# Substitutions in a minibinder against a Clostridia DUF1858 domain-containing protein

The target is a DUF1858 domain-containing protein from Clostridia.

Target sequence: MKQITGQTMLYELMQGDYNTEAIAEVLSSIGMHCLTCPCALNEAVEDAAMVHGLEPDELVAKLNAAAFSK

Starting binder sequence: PSKKEYAKRAIRRQLDMLYEMAGDDEALREAVREAMRALRRWENDEISAREFLDEFRRIVASRDPEVAEAMTSIVLGKLIRILAQLQ

Predicted starting complex, target first:
Amino acid sequence: MKQITGQTMLYELMQGDYNTEAIAEVLSSIGMHCLTCPCALNEAVEDAAMVHGLEPDELVAKLNAAAFSK
Amino acid sequence: PSKKEYAKRAIRRQLDMLYEMAGDDEALREAVREAMRALRRWENDEISAREFLDEFRRIVASRDPEVAEAMTSIVLGKLIRILAQLQ
């Protein structure tokens, strides 16, 4: 399974063999409640961090922790 | 990367994707190319983030409503939120 980076696109999070429930919880915690919205799916992880006022490296770390939490 | 570097990359990605989504819509592609030229100036620190926002708004205001709506809905809201992070 690929490690998530700041340049990973949000749509890739739904295509990988990740813990998608835990990923959704992280994204919900920063205010992202609709992952099917075209605007959200056209963002990289670092873009979402900037839009939502989070440090990109912090969001990457949270998403990796969630993605591999099986 | 600095917050300024992340901001430039985020907007570059959105304009690249809008250009691809435009397909053969030449009016939209021309508007996006003009915005990309302004973005390059911001990326090269020839203009400020605020000056880029002003230029982006000018480009949108000069276009047909359909083109203006696409640029506004996909890029402008993100640009405004990202620029707030640079304060």

All structures and binding outcomes here are computed predictions, and none has been measured in the lab.

## Step 1: Q14H and S73R

Binder Gln14, in helix 1, hydrogen bonds to the backbone of target Asn42, while Ser73, in helix 4, has no steady contact with the target. With Q14H and S73R, predicted affinity increases, and this variant becomes the best design so far.

His14 hydrogen bonds to target Glu43 and rests against both Glu43 and Asp47. Arg73 stays clear of the target, and binder Lys78 loses its hydrogen bond to the backbone of target Cys39. A polar ring that can donate a hydrogen bond plausibly suits this acidic patch, but the substitutions arrive together, so neither can take the credit.

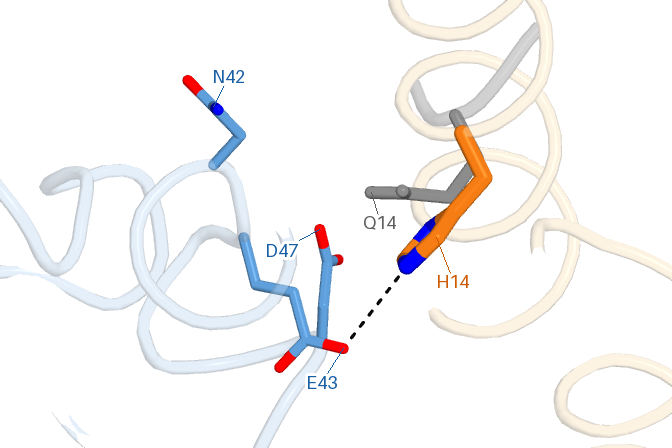
Q14H beside target Asn42, Glu43 and Asp47, with the old side chain in gray, the new one in orange and target residues in blue. In every panel, a dashed line is a polar contact in that particular model; the description keeps to bonds found in a majority of the models.

## Step 2: L15R and Q85W

Binder Leu15, in helix 1, makes no lasting target contact, and Gln85, near the end of helix 4, lies against target Met50 and Gly53. After L15R and Q85W, the modelled interaction gets much weaker.

Trp85 keeps those neighbours, reaches target Pro56 and hydrogen bonds to the backbone of target Leu54. Arg15 finds no partner. Meanwhile, helix 1 gives up the salt bridge from Lys3 to target Glu55, the packing of Arg13 against target Glu46, and the hydrogen bond from His14 to target Glu43. Those losses may outweigh what the large ring adds.

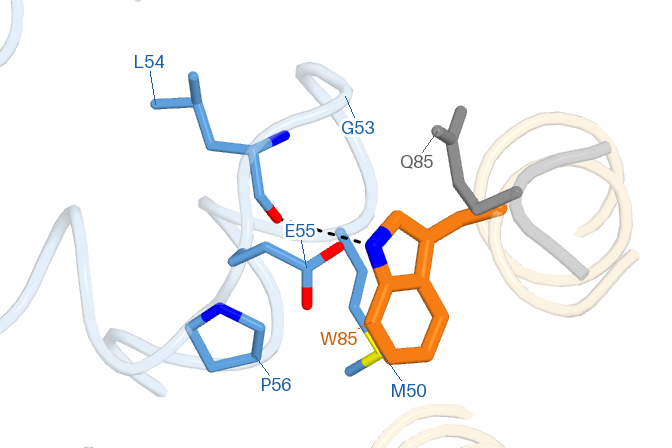
Q85W with target Met50, Gly53, Leu54, Glu55 and Pro56.

## Step 3: Q85W

This time Q85W is made alone, again replacing the glutamine beside target Met50 and Gly53. Computed binding goes down relative to the best design so far, though less steeply than in step 2.

Trp85 covers target Met50, Gly53, Glu55 and Pro56 and bonds to the Leu54 backbone, but the same binder Lys3 and Arg13 contacts disappear. Binder Tyr6 already occupies Met50 and Pro56, so the two aromatic rings may be competing for room. The comparison also suggests that L15R does harm of its own in step 2.

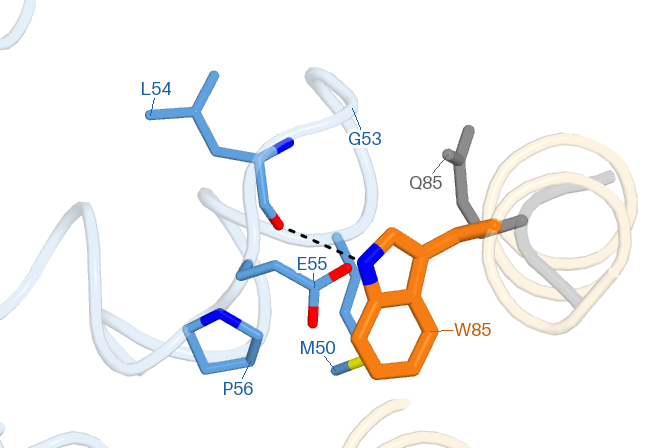
Q85W alone, shown against target Met50, Gly53, Leu54, Glu55 and Pro56.

## Step 4: Y6L, L15R and A27R

Binder Tyr6, in helix 1, sits against target Glu46, Met50 and Pro56. Leu15 and the helix 2 residue Ala27 have no steady target partners. With Y6L, L15R and A27R, predicted affinity decreases sharply.

The binder can no longer be placed reliably, so there are no new contacts to read. Removing the tyrosine ring may leave the Met50 and Pro56 surface poorly covered, and the arginines could disturb the binder's own packing. This step cannot separate those possibilities.

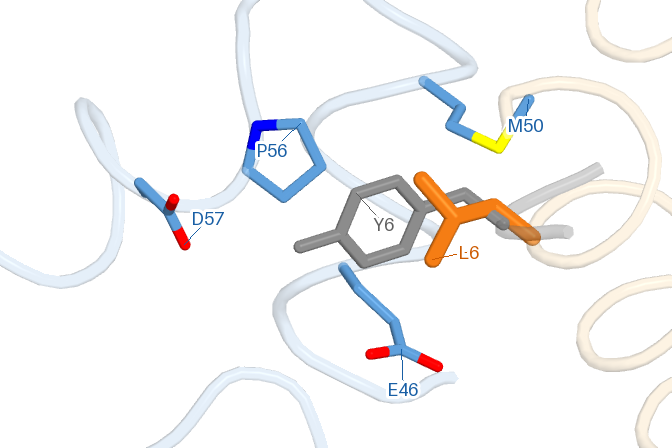
Y6L near target Glu46, Met50, Pro56 and Asp57.

## Step 5: R63Q

R63Q removes a positive charge from helix 3 of the binder, at a position with no regular target contact. Computed binding is essentially unchanged, and the substitution is not kept.

Gln63 is also away from the interface, which probably explains why swapping one polar side chain for another matters so little here.

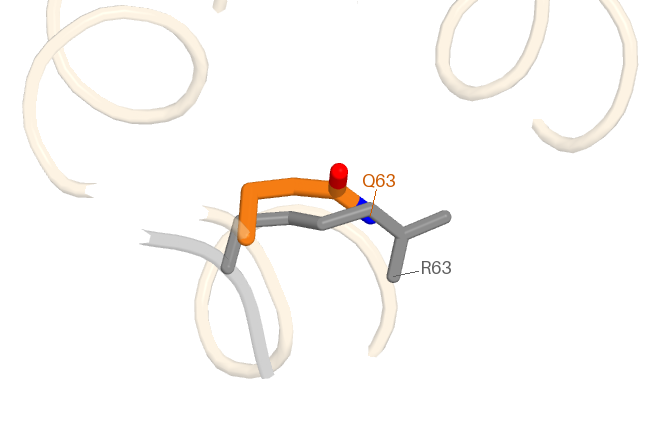
R63Q, with no target residue close enough to be drawn.

## Step 6: Y6L, D64F and Q85W

Y6L replaces the binder ring that touches target Glu46, Met50 and Pro56, and Q85W replaces the glutamine next to target Met50 and Gly53. D64F changes a binder loop residue with no steady target contact. The modelled interface improves, and all three substitutions join Q14H and S73R in the best design so far.

Leu6 only grazes Glu46 and Met50, Trp85 lies over Met50 and Pro56, and Phe64 stays off the target. Binder Ala10 now meets Met50, Arg13 forms a backbone hydrogen bond with target Asn42, and Met71 reaches target Cys39. Lost are the Lys3 salt bridge, Arg13's packing against Glu46, and His14's against target Asp47.

Since Q85W alone lowers predicted affinity, context matters. A reasonable inference is that shrinking position 6 lets the tryptophan take over the hydrophobic patch, although D64F could also be contributing.

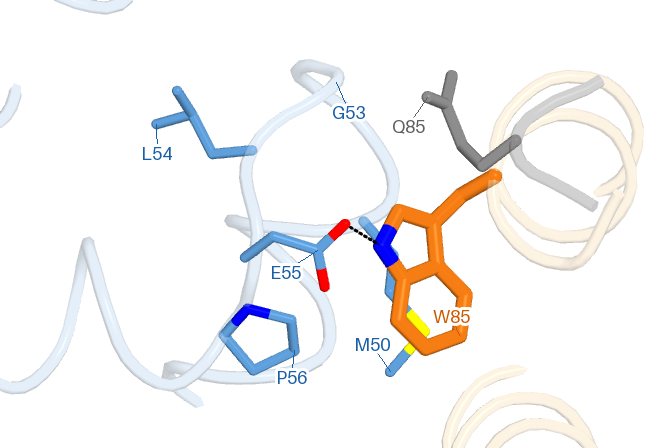
Q85W among target Met50, Gly53, Leu54, Glu55 and Pro56.

## Step 7: L6R, M71L and W85A

In the binder, Leu6 brushes target Glu46 and Met50, Met71 of helix 4 touches target Pro38 and Cys39, and Trp85 covers target Met50 and Pro56. The variant carrying L6R, M71L and W85A is predicted to bind far more weakly.

No dependable binding arrangement emerges. Alanine cannot cover the surface that an indole ring does, and arginine brings charge close to a hydrophobic patch. Either could be responsible, as could the branched leucine at 71.

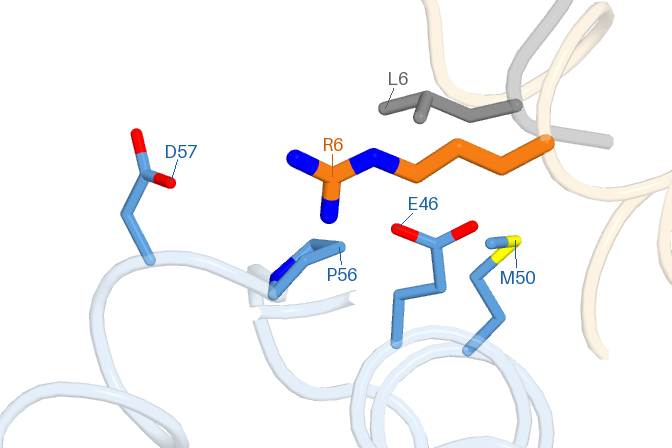
L6R, with the variant laid onto the earlier design's pose, near target Glu46, Met50, Pro56 and Asp57.

## Step 8: L6R and W85Q

L6R again replaces the binder leucine that skims target Glu46 and Met50, while W85Q returns the residue over target Met50 and Pro56 to glutamine. Computed binding goes down a long way.

The binder's placement is uncertain even with Met71 intact. Glutamine at 85 is workable in the earlier designs that have Tyr6, so the likely trouble is that neither position now offers a large nonpolar face to Met50 and Pro56.

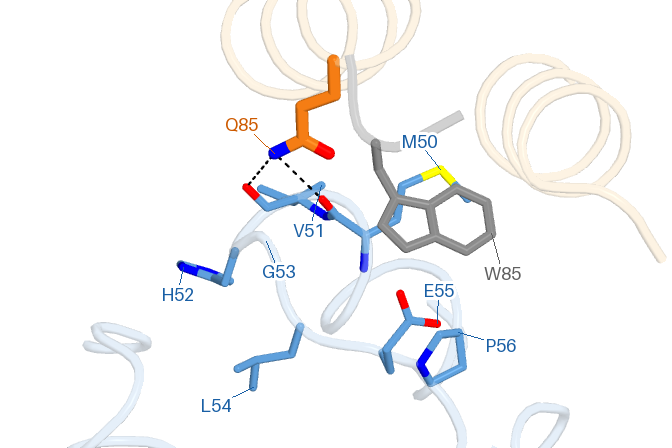
W85Q beside target Met50, Val51, His52, Gly53, Leu54, Glu55 and Pro56.

## Step 9: R40E, R57M and W85Q

Binder Arg40, in helix 2, and Arg57, in helix 3, have no steady target contacts, whereas Trp85 rests on target Met50 and Pro56. Under R40E, R57M and W85Q, the modelled interface deteriorates severely.

The prediction does not settle on a docked arrangement. Leu6 with Gln85 also occurs in step 4, which fits the idea that one of these positions needs an aromatic ring. Removing positive charge from a binder facing an acidic surface may add to the damage.

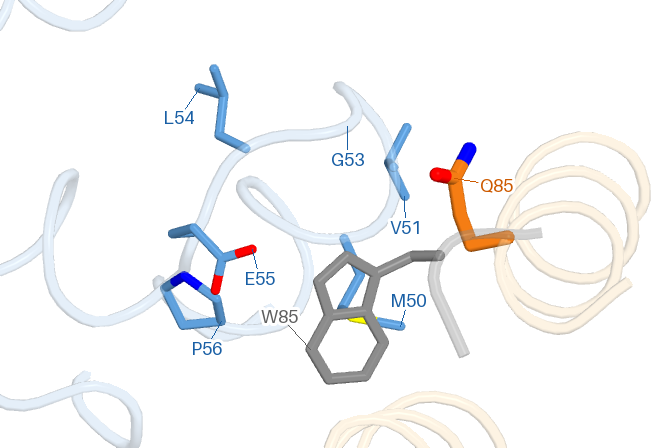
W85Q with target Met50, Val51, Gly53, Leu54, Glu55 and Pro56.

## Step 10: I82R

Binder Ile82, in helix 4, nestles against target Met50 and Val51. I82R alone makes the modelled interaction much weaker.

The complex loses any well-defined geometry. Although target Glu43 and Asp47 are nearby, this position faces nonpolar side chains, and burying a long charged residue against them is probably too costly.

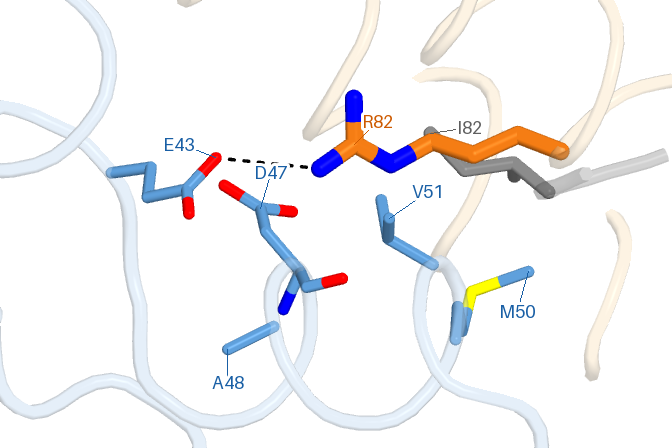
I82R near target Glu43, Asp47, Ala48, Met50 and Val51.

## Step 11: R9H and K78Q

Binder Arg9, in helix 1, lies along target Gln7 and forms a salt bridge with target Glu46. Lys78, in helix 4, pairs with target Glu43, hydrogen bonds to the Cys39 backbone in the current design, and touches Cys39 and Val51. With R9H and K78Q, predicted affinity decreases drastically.

There is no trustworthy model of the new contacts. Glutamine is neutral and histidine mostly so, which suggests that both helices lose a charged anchor. Their separate shares cannot be told from this step.

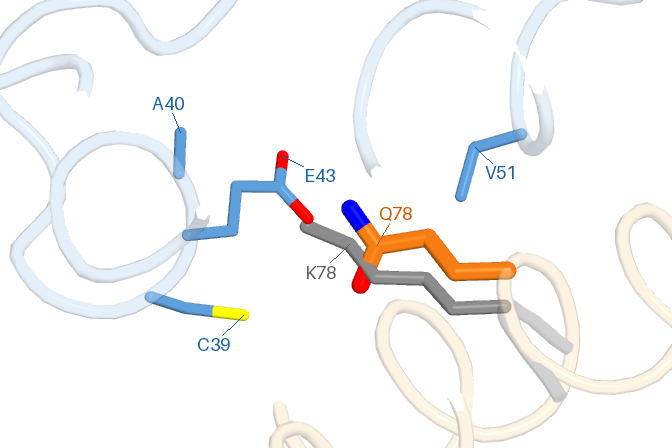
K78Q next to target Cys39, Ala40, Glu43 and Val51.

## Step 12: R9E and H14L

R9E reverses the charge of the binder residue that touches target Gln7 and pairs with Glu46. H14L replaces the histidine hydrogen bonded to target Glu43. The binder is predicted to bind much more weakly.

Its position on the target becomes unclear. A glutamate at 9 would be expected to repel Glu46, and a leucine side chain at 14 cannot hydrogen bond, so both substitutions may be poor matches for this acidic face.

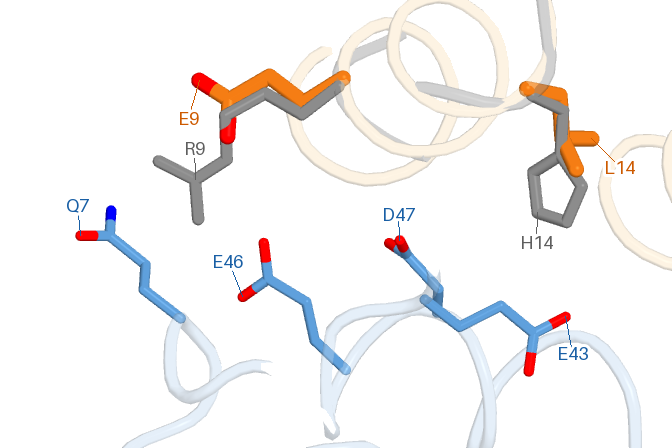
R9E and H14L with target Gln7, Glu43, Glu46 and Asp47.

## Step 13: L6S, M21F and K78M

Binder Leu6 lightly touches target Glu46 and Met50, and Met21, further along helix 1, meets target Pro38. Lys78 engages target Cys39, Glu43 and Val51. Combining L6S, M21F and K78M sends computed binding far down.

No reliable complex is predicted. Loss of the lysine's charge is a plausible cause, but the small polar serine and the rigid phenylalanine cannot be cleared or blamed individually.

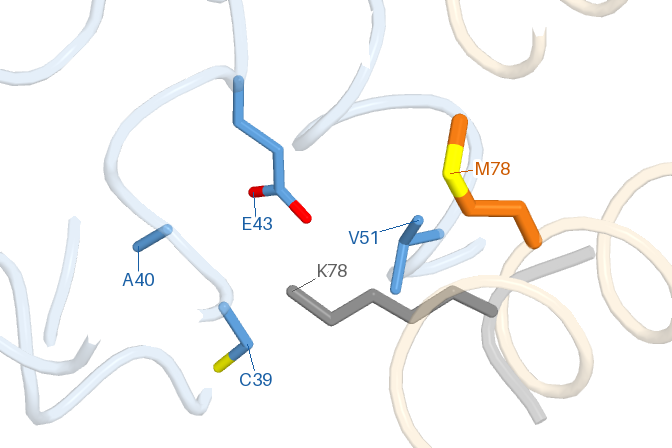
K78M, with the variant laid onto the earlier design's pose, near target Cys39, Ala40, Glu43 and Val51.

## Step 14: A10F

Binder Ala10, in helix 1, sits close against target Asp47 and Met50. With A10F, the modelled interface deteriorates badly.

The binder no longer docks in a convincing way. If a methyl group already reaches the target helix, there is probably no room for a phenyl ring, which would push the surfaces apart and could disrupt the neighbouring salt bridges.

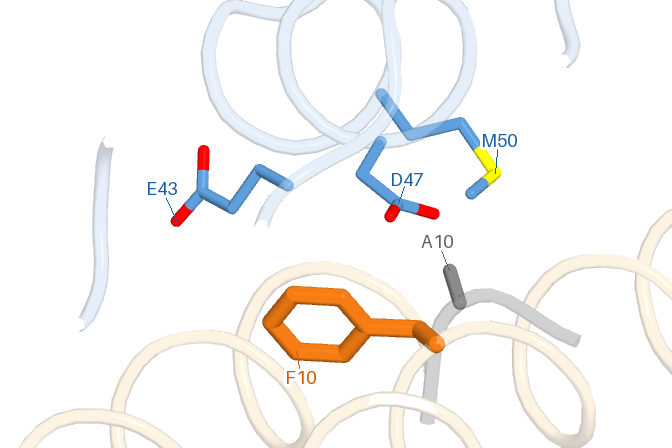
A10F facing target Glu43, Asp47 and Met50.

## Step 15: H14Q

H14Q restores the binder's original glutamine in place of the histidine that touches and hydrogen bonds to target Glu43. Predicted affinity stays about level, and the best design so far keeps His14.

Gln14 returns to its hydrogen bond with the backbone of target Asn42. Binder Leu6 settles onto target Met50, while Met71 leaves target Cys39. Either polar residue seems able to find a partner here, which is another reason not to assign the predicted gain in step 1 to histidine alone.

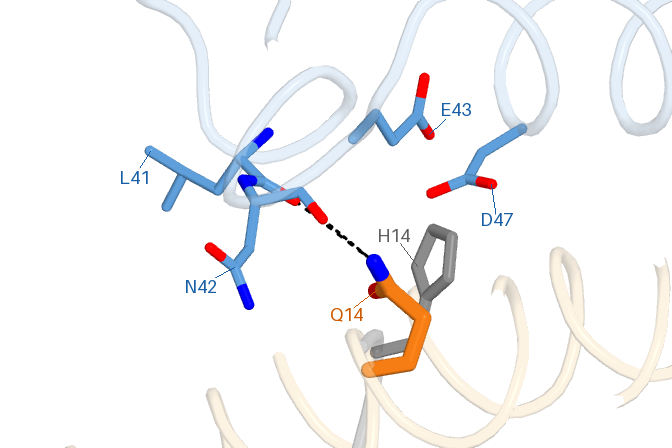
H14Q beside target Leu41, Asn42, Glu43 and Asp47.

## Step 16: R81M and W85G

Binder Arg81, in helix 4, lies against target Val51 and hydrogen bonds to its backbone. One turn along, Trp85 covers target Met50 and Pro56. After R81M and W85G, the modelled interaction gets far weaker.

The prediction yields no credible placement. Methionine cannot donate the arginine's hydrogen bond, and glycine both removes the ring and tends to loosen a helix. Together they probably release this end of helix 4.

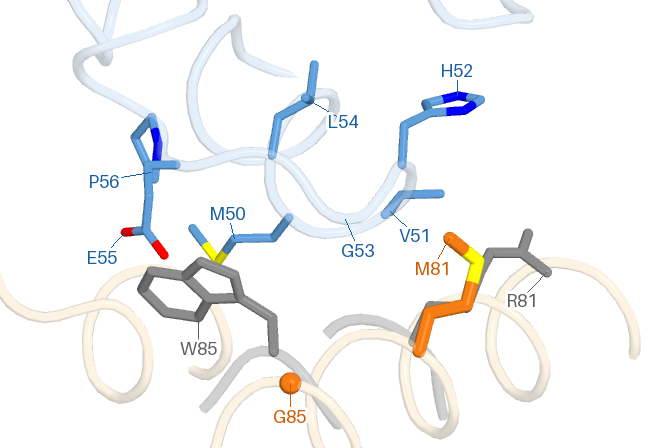
W85G and R81M, with the variant laid onto the earlier design's pose, near target Met50, Val51, His52, Gly53, Leu54, Glu55 and Pro56.

## Step 17: R9Q

R9Q is a lone substitution of the binder arginine that rests on target Gln7 and forms the salt bridge with Glu46. Computed binding goes down steeply.

Gln9 makes only glancing contact with those two residues. Binder Arg13 also loses its packing against target Asp47, which His14 now touches. A polar side chain is evidently not enough, and arginine's charge and reach are the likely requirements, consistent with the histidine and glutamate variants in steps 11 and 12.

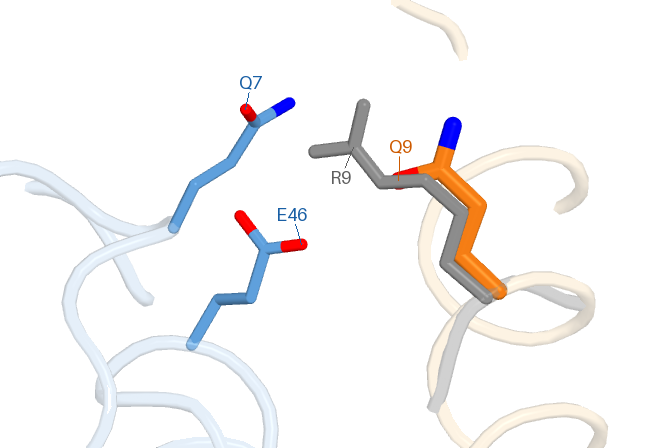
R9Q with target Gln7 and Glu46.

## Step 18: K78M

Here K78M is made by itself. The binder's lysine touches target Cys39 and Val51, bonds to the Cys39 backbone and forms a salt bridge with target Glu43. Predicted affinity decreases greatly.

The binder's location cannot be predicted with any assurance. Methionine resembles lysine's nonpolar stem but lacks the charged tip, so the tip appears to be what matters. This substitution would be enough to account for step 13, and the same reasoning applies to the glutamine in step 11.

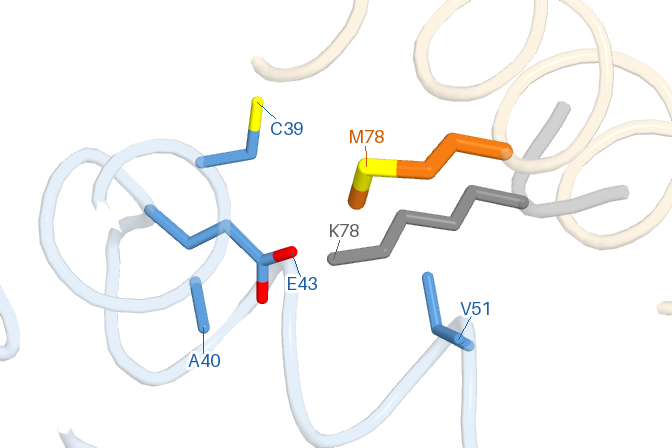
K78M alone, near target Cys39, Ala40, Glu43 and Val51.

## Step 19: D54R

D54R reverses the charge of binder Asp54, a helix 3 residue with no steady target contact. The variant is predicted to bind more tightly and becomes the best design so far.

Arg54 does not engage the target either. Elsewhere, binder His14 gains contact with target Asp47, Val75 with target Cys39, and Trp85 with target Gly53. Binder Arg13 leaves target Met9, and His14 loses its hydrogen bond to target Glu43. These shifts do not clearly explain the result. A more positive binder may be better attracted to the acidic target, or the helices may sit slightly differently.

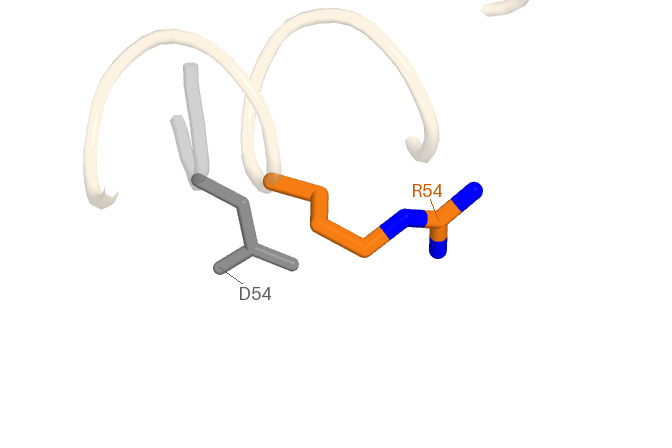
D54R, with the old binder laid onto the new pose and no target residue close enough to be drawn.

## The best design and what the target wants

The best design overall comes from step 19 and carries Y6L, Q14H, D54R, D64F, S73R and Q85W. It is predicted to bind far more tightly than the starting binder, with a confidently modelled interface.

Final binder sequence: PSKKELAKRAIRRHLDMLYEMAGDDEALREAVREAMRALRRWENDEISAREFLREFRRIVASRFPEVAEAMTRIVLGKLIRILAWLQ

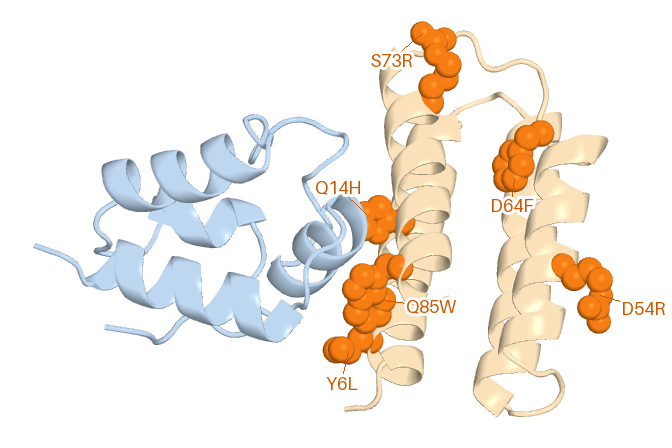
The whole final complex, with the target in pale blue, the binder in pale orange and the side chains that differ from the start as orange spheres.

The predictions favor a binder whose helices 1 and 4 bring positive charges to the target's acidic residues. Binder Arg9 pairs with target Glu46 and Lys78 with target Glu43, and neutralizing either one sharply lowers computed binding. Binder Arg13 bridges to target Glu46 and Asp47, though it is never substituted. Position 14 accepts either histidine or glutamine.

Around target Met50, Val51 and Pro56, the predictions favor well-fitted nonpolar side chains: a small alanine at binder position 10, a hydrophobic isoleucine at 82, and apparently one aromatic ring between positions 6 and 85. The best design pairs Leu6 with Trp85. Binder Arg81 also leans on Val51, while Met17, Met71, Ile74 and Val75 surround target Cys39, although none of these is tested alone.

The models argue against bulk at binder position 10, a charged arginine at 82, loss of charge at 9 or 78, and aromatic rings at both 6 and 85 or at neither. Positions away from the interface also deserve attention, since L15R appears to lower predicted affinity and D54R raises it without either making steady contact with the target.